# Fitting a helical minibinder to a DUF4402 domain-containing protein

The surface this binder covers is a patch of strands and loops on a DUF4402 domain-containing protein. It mixes small residues such as glycine, alanine and serine with hydrophobic and charged side chains.

Target sequence: MRETFYKGAQGNLSLHVASVMLAGLGVGASVTLSEQLPIGTQITGVRVLNDALGADSEITIRLSDKDNSKTSLIEVDTVSSGSTVVPVKPVYIGDNGPSDLELLSSGAGAATGEVTVQLEYRFKGY

The binder has 93 residues and faces the patch with its second and fourth helices.

Starting binder: SMDDYEARAGTDNPDIVMTFKILRHLMRALMRTEREIRERPGGNAGELLRRIPMNMRAVMQVARDAAEGASVDELTRRIQPIAADLASIRAQQ

Folding the sequences together gives this model.
Amino acid sequence: MRETFYKGAQGNLSLHVASVMLAGLGVGASVTLSEQLPIGTQITGVRVLNDALGADSEITIRLSDKDNSKTSLIEVDTVSSGSTVVPVKPVYIGDNGPSDLELLSSGAGAATGEVTVQLEYRFKGY
Amino acid sequence: SMDDYEARAGTDNPDIVMTFKILRHLMRALMRTEREIRERPGGNAGELLRRIPMNMRAVMQVARDAAEGASVDELTRRIQPIAADLASIRAQQ
């Protein structure tokens, strides 16, 4: 029982999970993992779980706002399967509206296989 | 050079910066593949070693196009055949 100190007023630490099965995502191409992460989201951590996605493959997980301005969260070498976690300085979604969560094929080889992204975040409100 | 083209293309656009990162990945992979073929040549080494410089020149042309203001979408379309040919070369070695 956690009655005495679980009750935060707001800003609970939460986990957002998005998965994709890539079918030869070409170098420089991207897919959207989640649309319109809301204003007030504060991202505090990123974990990527990946299959071996192919020779020379790499992926980049990033935010994209309405003006296509990009904020990189993590870059992962995906030649081997793995689990990669980075501590992230807090990234706020706020000044320019909601952001999409994107996966970019950023290596020298196409990417095929499954990727799961876990965002650790707090929602600080409007 | 690659650095000169990136400076001319503008380093305050994250898509252009990422494009040049990808171009450098491609160049490194091409150089590594060339070295592997020269160290352990197969029967088709001549053809593969001819294609490597063609792809290196294509990478540099994409960098030049970026410096001359080509859009990220156009640059991405030009990168994909280079990556595909590299994958083909590696499959044949």

Every structure here, and every gain, loss or tie in binding, is a computational estimate rather than a measurement. Each candidate mutates the binder and is compared with the best design so far, from which it is made.

## H25K

Q: Imagine a binder that differs from the start only by H25K. How would its affinity compare?

A: Its predicted affinity is higher, and H25K is kept. On helix 2, the histidine hydrogen-bonds to target E58 and rests against target G107 and A108. Lysine gives up the alanine contact but forms a salt bridge with target E58 and a hydrogen bond to the backbone of target S106. Its reach and dependable positive charge probably suit this acidic spot, even though binder K21 loses its own bridge to that glutamate.

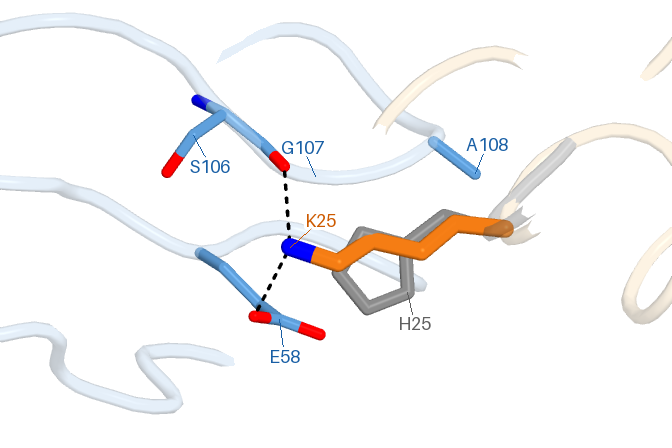
H25K, with the old side chain in gray, the new one in orange, and target E58, S106, G107 and A108 in blue. Each close-up shows one of several predicted models, with close polar atoms joined by dashes; the text goes by what most predictions agree on, which may be fewer bonds.

## L26I, E34R, T76V and L86K

Q: What do L26I, E34R, T76V and L86K do to binding?

A: They strengthen predicted binding, and all four carry forward. On helix 4, L86 only grazes target A108, whereas K86 packs against it, hydrogen-bonds to its backbone and forms a salt bridge with target D56. I26 and V76 retain their predecessors' contacts with target A108 and G28, respectively, and position 34 has no lasting contact. K86 is the likeliest contributor, though it is not tested alone.

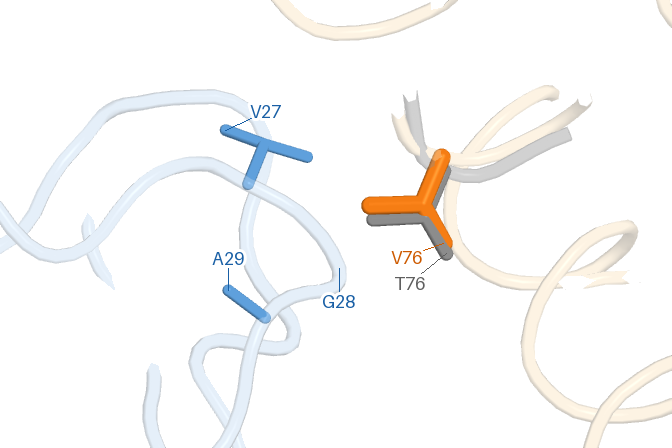
T76V beside target V27, G28 and A29.

## P81D and R90Q

Q: Quick question: do P81D and R90Q make the binder bind better?

A: Yes, predicted binding goes up, and both stay. By now R90, on helix 4, only brushes target A55 and D56, while the shorter glutamine hydrogen-bonds to that aspartate. Position 81 has no stable target contact either way, but neighboring binder Q80 now settles against target V27. Either mutation could be responsible.

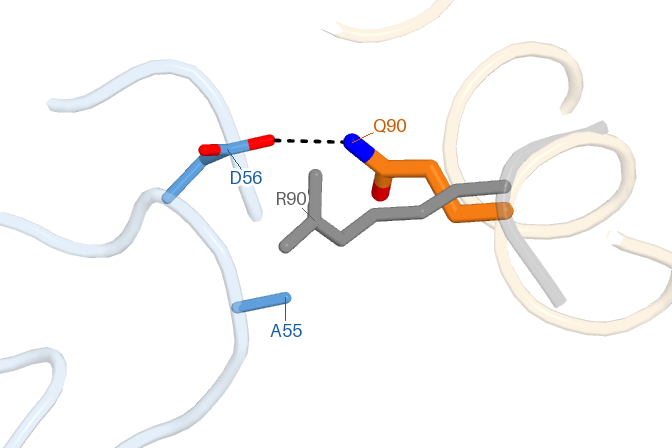
R90Q beside target A55 and D56.

## A29R and K86G

Q: Suppose the best design so far takes on A29R and K86G. How would its affinity compare?

A: Predicted affinity is lower, so neither is kept. Glycine loses everything K86 does at target D56 and A108, and binder Q90 loses its hydrogen bond. Arginine, replacing an alanine that hardly reaches those target residues, supplies a similar salt bridge and backbone hydrogen bond from helix 2. That apparently fails to compensate, perhaps because glycine also destabilizes helices.

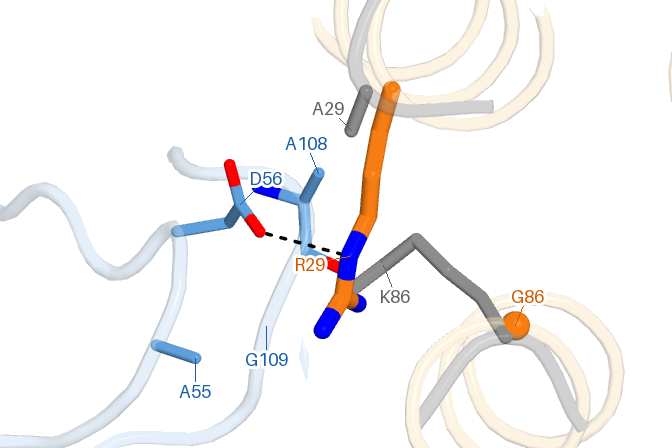
A29R and K86G with target A55, D56, A108 and G109.

## I22S, A29Y, R32K and A83D

Q: What happens to binding with I22S, A29Y, R32K and A83D?

A: It is predicted to weaken sharply, and the candidate is dropped. No reliable bound arrangement emerges, so the new contacts are unknown. Beforehand, I22 lies against target V27 and S106, R32 pairs with target D56, and both alanines sit lightly on the surface. Shrinking I22 and putting a charge near hydrophobic target V27 are plausible costs.

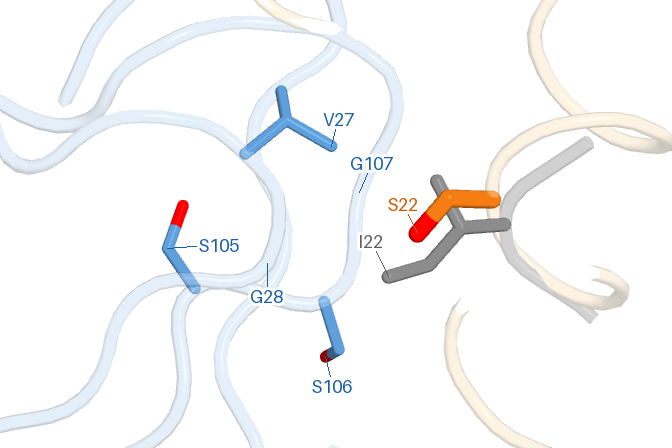
I22S with target V27, G28 and S106.

## I22F and A83F

Q: Do I22F and A83F improve binding?

A: No, predicted binding is far worse, and both are discarded. F22 adds target G28 to the isoleucine's contacts, and F83 spreads over target V27, A108, G109 and A110, where alanine made little contact. Yet binder P14, D15 and I26 lose their partners. The rings may prop the helices out of position.

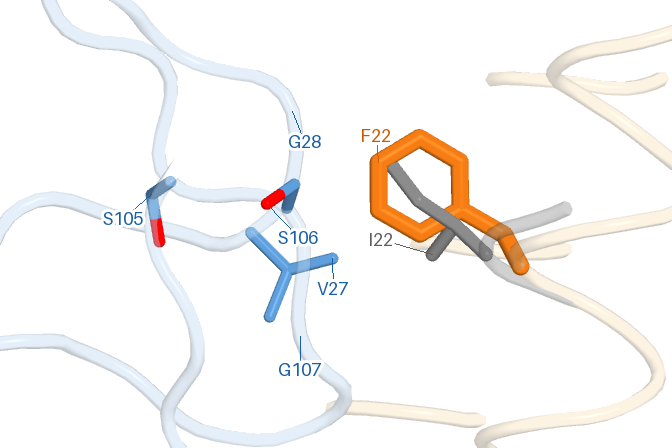
I22F with target V27, G28 and S106.

## D15E

Q: Picture the best design so far with only D15E changed. How would its affinity compare?

A: Predicted affinity is comparable, so D15 stays. This helix 2 aspartate hydrogen-bonds to target N68, while the longer glutamate forms salt bridges with target R62 and K70. The trade seems even, perhaps because water competes for charged groups at a protein's surface.

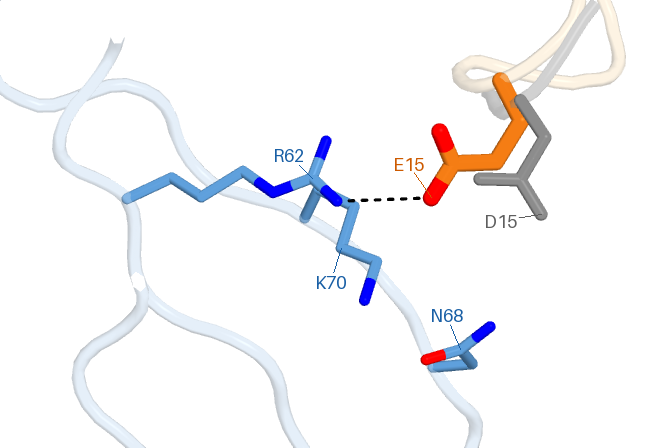
D15E among target R62, N68 and K70.

## Q80F

Q: What does Q80F do to binding?

A: It greatly weakens predicted binding and is rejected. On helix 4, Q80 lies against target G26 and V27 and hydrogen-bonds to the valine's backbone. A phenylalanine side chain cannot make that bond and needs more room. Either could matter, but the candidate cannot be placed on the target with confidence.

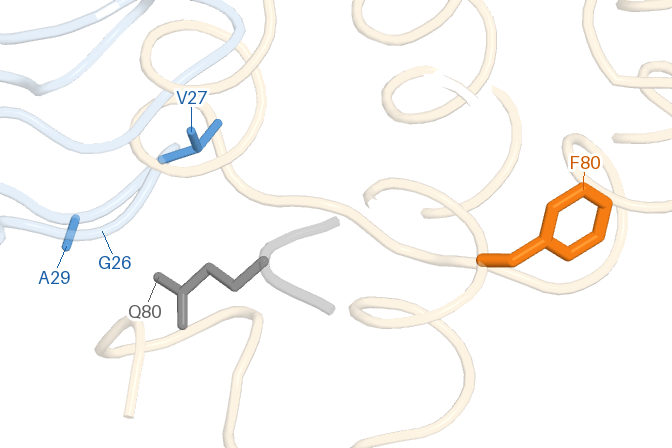
Q80F laid onto the earlier design's pose, near target G26, V27 and A29.

## A29V, E39Q, R40K and A91K

Q: Does the binder do better with A29V, E39Q, R40K and A91K?

A: No, predicted binding stays about the same, and none is adopted. V29 makes firmer contact with target D56 than alanine does, with no evident benefit. The other positions, in helix 2, a loop and helix 4, have no consistent target contact before or after.

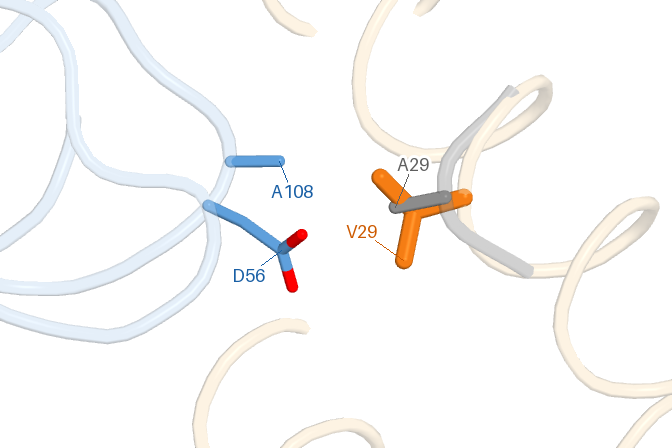
A29V beside target D56 and A108.

## P14W, I22Q, K25H and V76D

Q: Imagine a version carrying P14W, I22Q, K25H and V76D. How would its affinity compare?

A: Predicted affinity is far lower, and the set is dropped. The mutations replace residues that touch target K70 (P14), V27 and S106 (I22), E58 (K25) and G28 (V76). Without a trustworthy model of the complex, the cause is uncertain, but undoing H25K while turning hydrophobic contacts polar is probably costly.

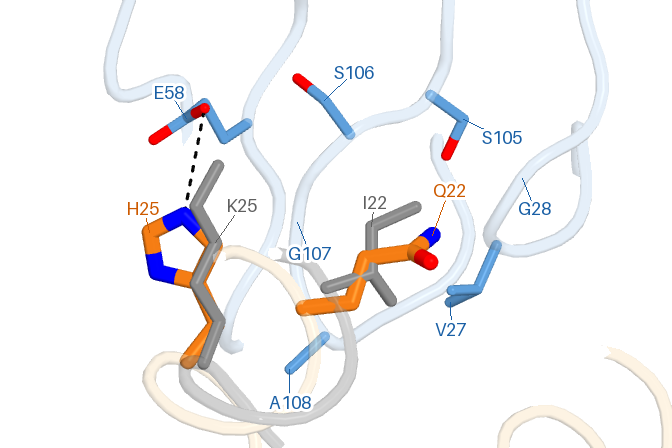
K25H and I22Q with target V27, E58, S106 and G107.

## A29V, M31R, D65E and V76I

Q: How do A29V, M31R, D65E and V76I affect binding?

A: Predicted binding holds steady, and the best design so far stands. I76 covers target G28 as valine does, suggesting room for a slightly larger hydrophobic residue. V29 sits more firmly on target D56 and A108, while binder K25 slips off target G107. Positions 31 and 65 have no lasting target contact.

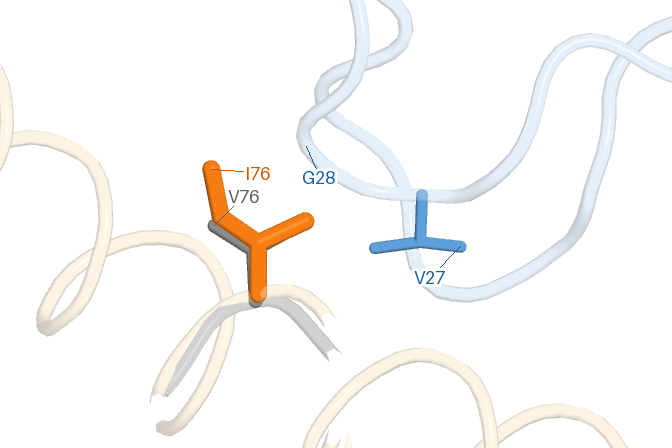
V76I beside target V27 and G28.

## V76D and A83L

Q: Quick question: do V76D and A83L help binding?

A: No, the candidate is predicted to bind far worse and is set aside. D76 loses valine's contact with target G28, which has no charge to complement it. L83 presses on target V27 and A108, which alanine only skims, but binder P14 and D15 disengage and I22 leaves target S106. The resemblance to the A83F candidate suggests crowding.

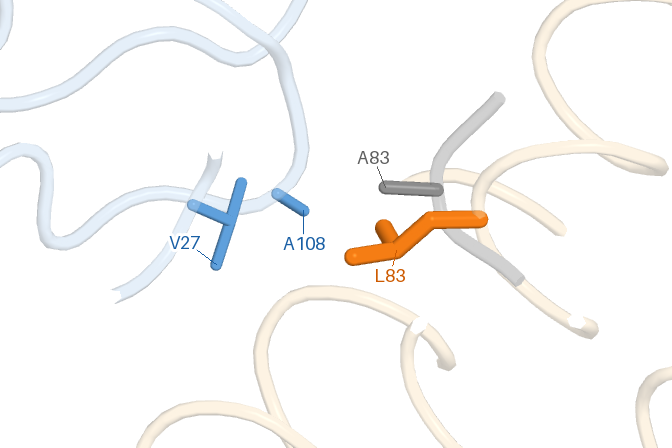
A83L beside target V27 and A108.

## V76T, I79Q, Q80S and K86L

Q: Suppose helix 4 carries V76T, I79Q, Q80S and K86L. How would affinity compare?

A: Computed affinity is lower, so none carries forward. T76 still meets target G28, but Q79 and S80 retain only a glancing touch around target V27, and Q80's backbone hydrogen bond is gone. L86 loses the lysine's hold on target D56 and A108. Helix 4 appears to loosen in several places at once.

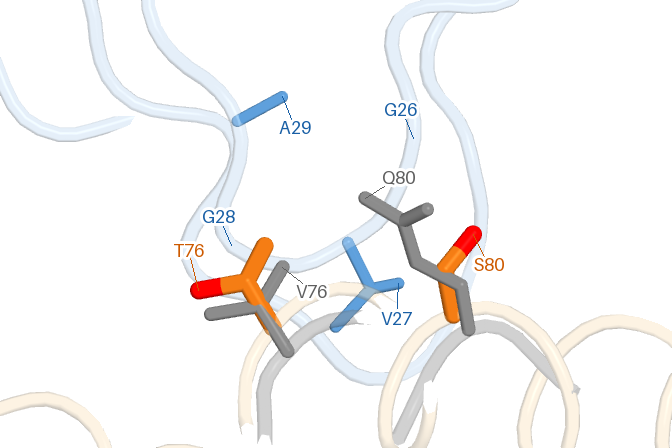
Q80S and V76T with target G26, V27, G28 and A29.

## I26Y and K86V

Q: What do I26Y and K86V do to binding?

A: They weaken predicted binding severely and are not kept. I26 and K86 meet target A108 from different helices. Tyrosine may be too bulky there, and valine cannot form a salt bridge with target D56. Both ideas rest on the old contacts, since the new binding arrangement is uncertain.

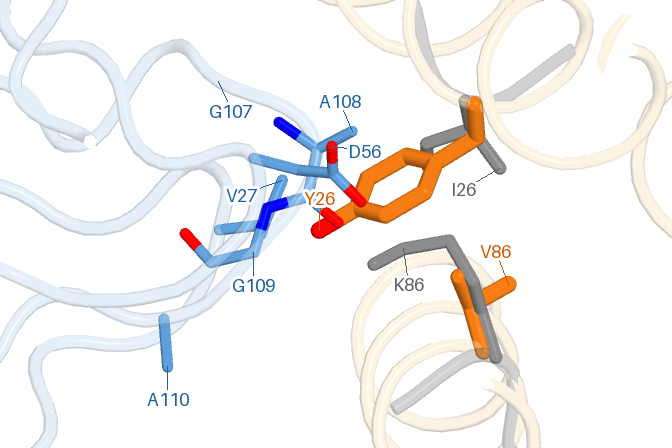
I26Y and K86V laid onto the earlier design's pose, near target V27, D56 and A108.

## P53A

Q: Does P53A make the binder bind better?

A: No, modelled binding stays about the same, and P53 remains. Alanine generally suits a helix better than proline, but neither engages the target from this spot on helix 3.

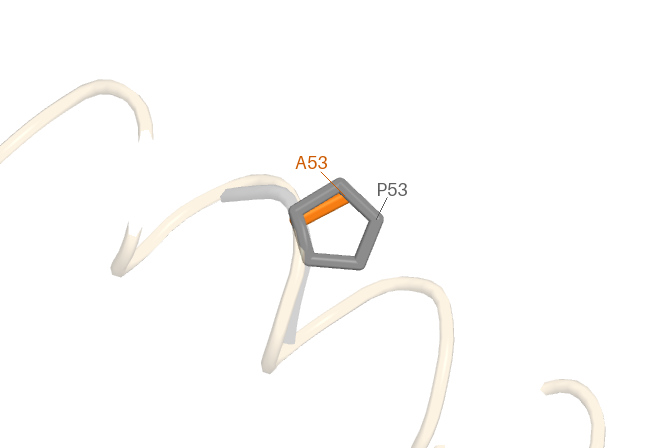
P53A, with no target residue close enough to draw.

## P14E and G43P

Q: Picture a version differing only by P14E and G43P. How would its affinity compare?

A: Predicted affinity is roughly unchanged, and neither is adopted. On helix 2, E14 leans on target K70 as proline does, with no salt bridge despite the opposite charges. Loop position 43 stays out of the interface.

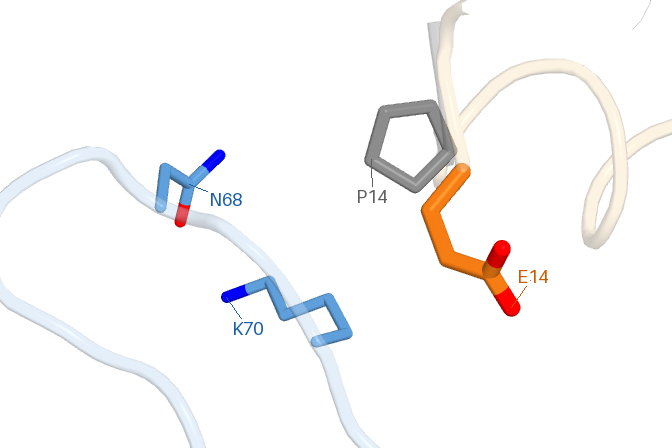
P14E beside target N68 and K70.

## P14E, D15S, R32N and A83M

Q: What is the effect of P14E, D15S, R32N and A83M on binding?

A: Predicted binding falls steeply, and the candidate is discarded. Positions 14, 15 and 32 lose their respective contacts with target K70, N68 and D56. M83 fills more space against target V27 and A108 than alanine, while binder I22 leaves that valine and Q80 loses its backbone hydrogen bond. Shorter polar side chains and crowding at position 83 could both contribute.

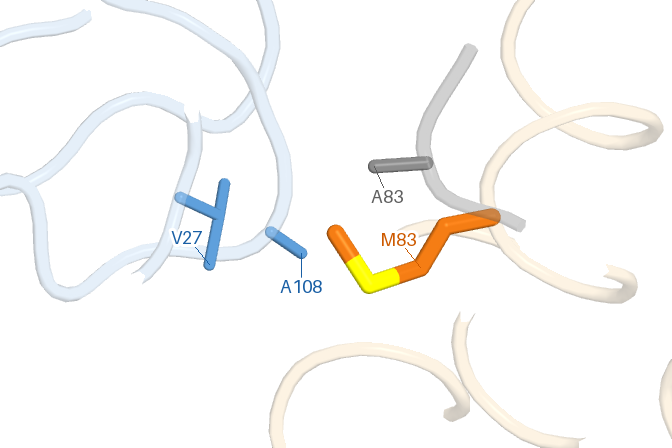
A83M beside target V27 and A108.

## K25N and A83L

Q: Do K25N and A83L improve binding?

A: No, predicted binding is worse, so both are dropped. N25 hydrogen-bonds to target E58 and the backbone of target S106 but lacks lysine's salt bridge. L83 again presses on target V27 and A108, while binder D15, V76 and I79 lose contacts. Binder M18 and K21 gain some, suggesting a shifted fit that does not repay the losses.

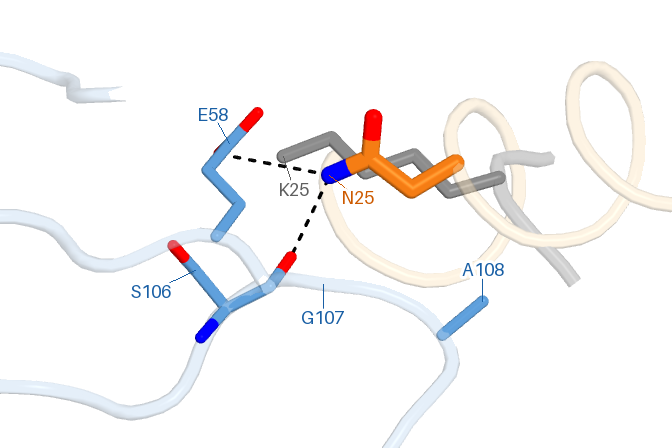
K25N with target E58, S106, G107 and A108.

## Q80I and Q90I

Q: Imagine the best design so far with Q80I and Q90I. How would its affinity compare?

A: Expected affinity is far lower, and the glutamines stay. I80 still touches target G26 but loses the packing and hydrogen bond at target V27. I90 merely grazes target D56, to which Q90 hydrogen-bonds. Both sites seem to favor a polar tip, which isoleucine lacks. A new salt bridge from binder K21 to target E75 does not rescue the candidate.

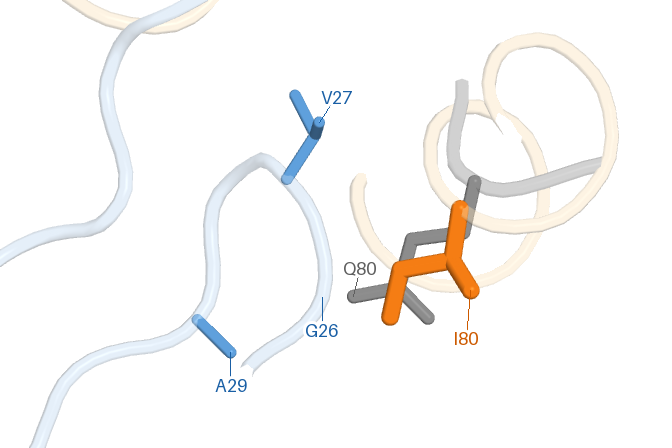
Q80I beside target G26, V27 and A29.

## The resulting design

The best design overall carries H25K, L26I, E34R, T76V, P81D, L86K and R90Q. It is predicted to bind far better than the start, and its interface is modelled with confidence.

Final binder: SMDDYEARAGTDNPDIVMTFKILRKIMRALMRTRREIRERPGGNAGELLRRIPMNMRAVMQVARDAAEGASVDELVRRIQDIAADKASIQAQQ

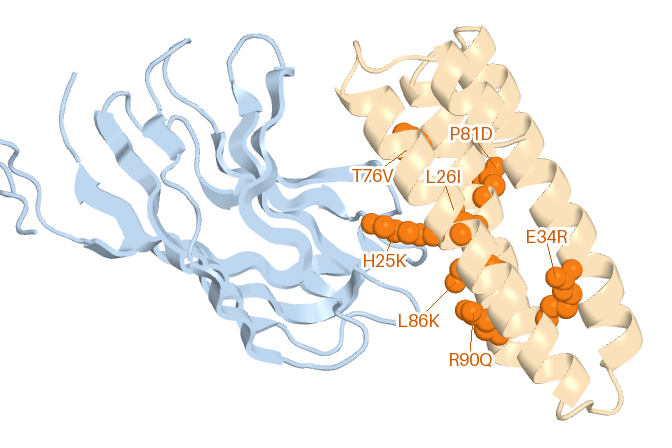
The final complex, with the target in pale blue, the binder in pale orange and the side chains that differ from the start as orange spheres.

## What this target wants from a binder

The predictions favor moderately sized hydrophobic side chains over the target's small and nonpolar residues: binder I22 and I79 on target V27, I26 on target A108, M18 on target L104, and valine or isoleucine at position 76 over target G28.

Alongside these, they favor long polar side chains that meet the target's acids and backbone. Binder K25 pairs with target E58, binder R32, K86 and Q90 engage target D56, and binder Q80 bonds to the backbone of target V27. The evidence is cleanest for K25 and Q80, where single mutations isolate the effect. Binder positions 14 and 15 appear to tolerate glutamate without benefiting from it.

The predictions argue against enlarging binder A83, replacing I22 with a polar or aromatic residue, putting aspartate at position 76, or stripping the polar ends from Q80 and K86. Every candidate with such a change fares worse, although most carry other mutations too. On this surface, a bigger side chain that gains contacts locally often comes with losses elsewhere.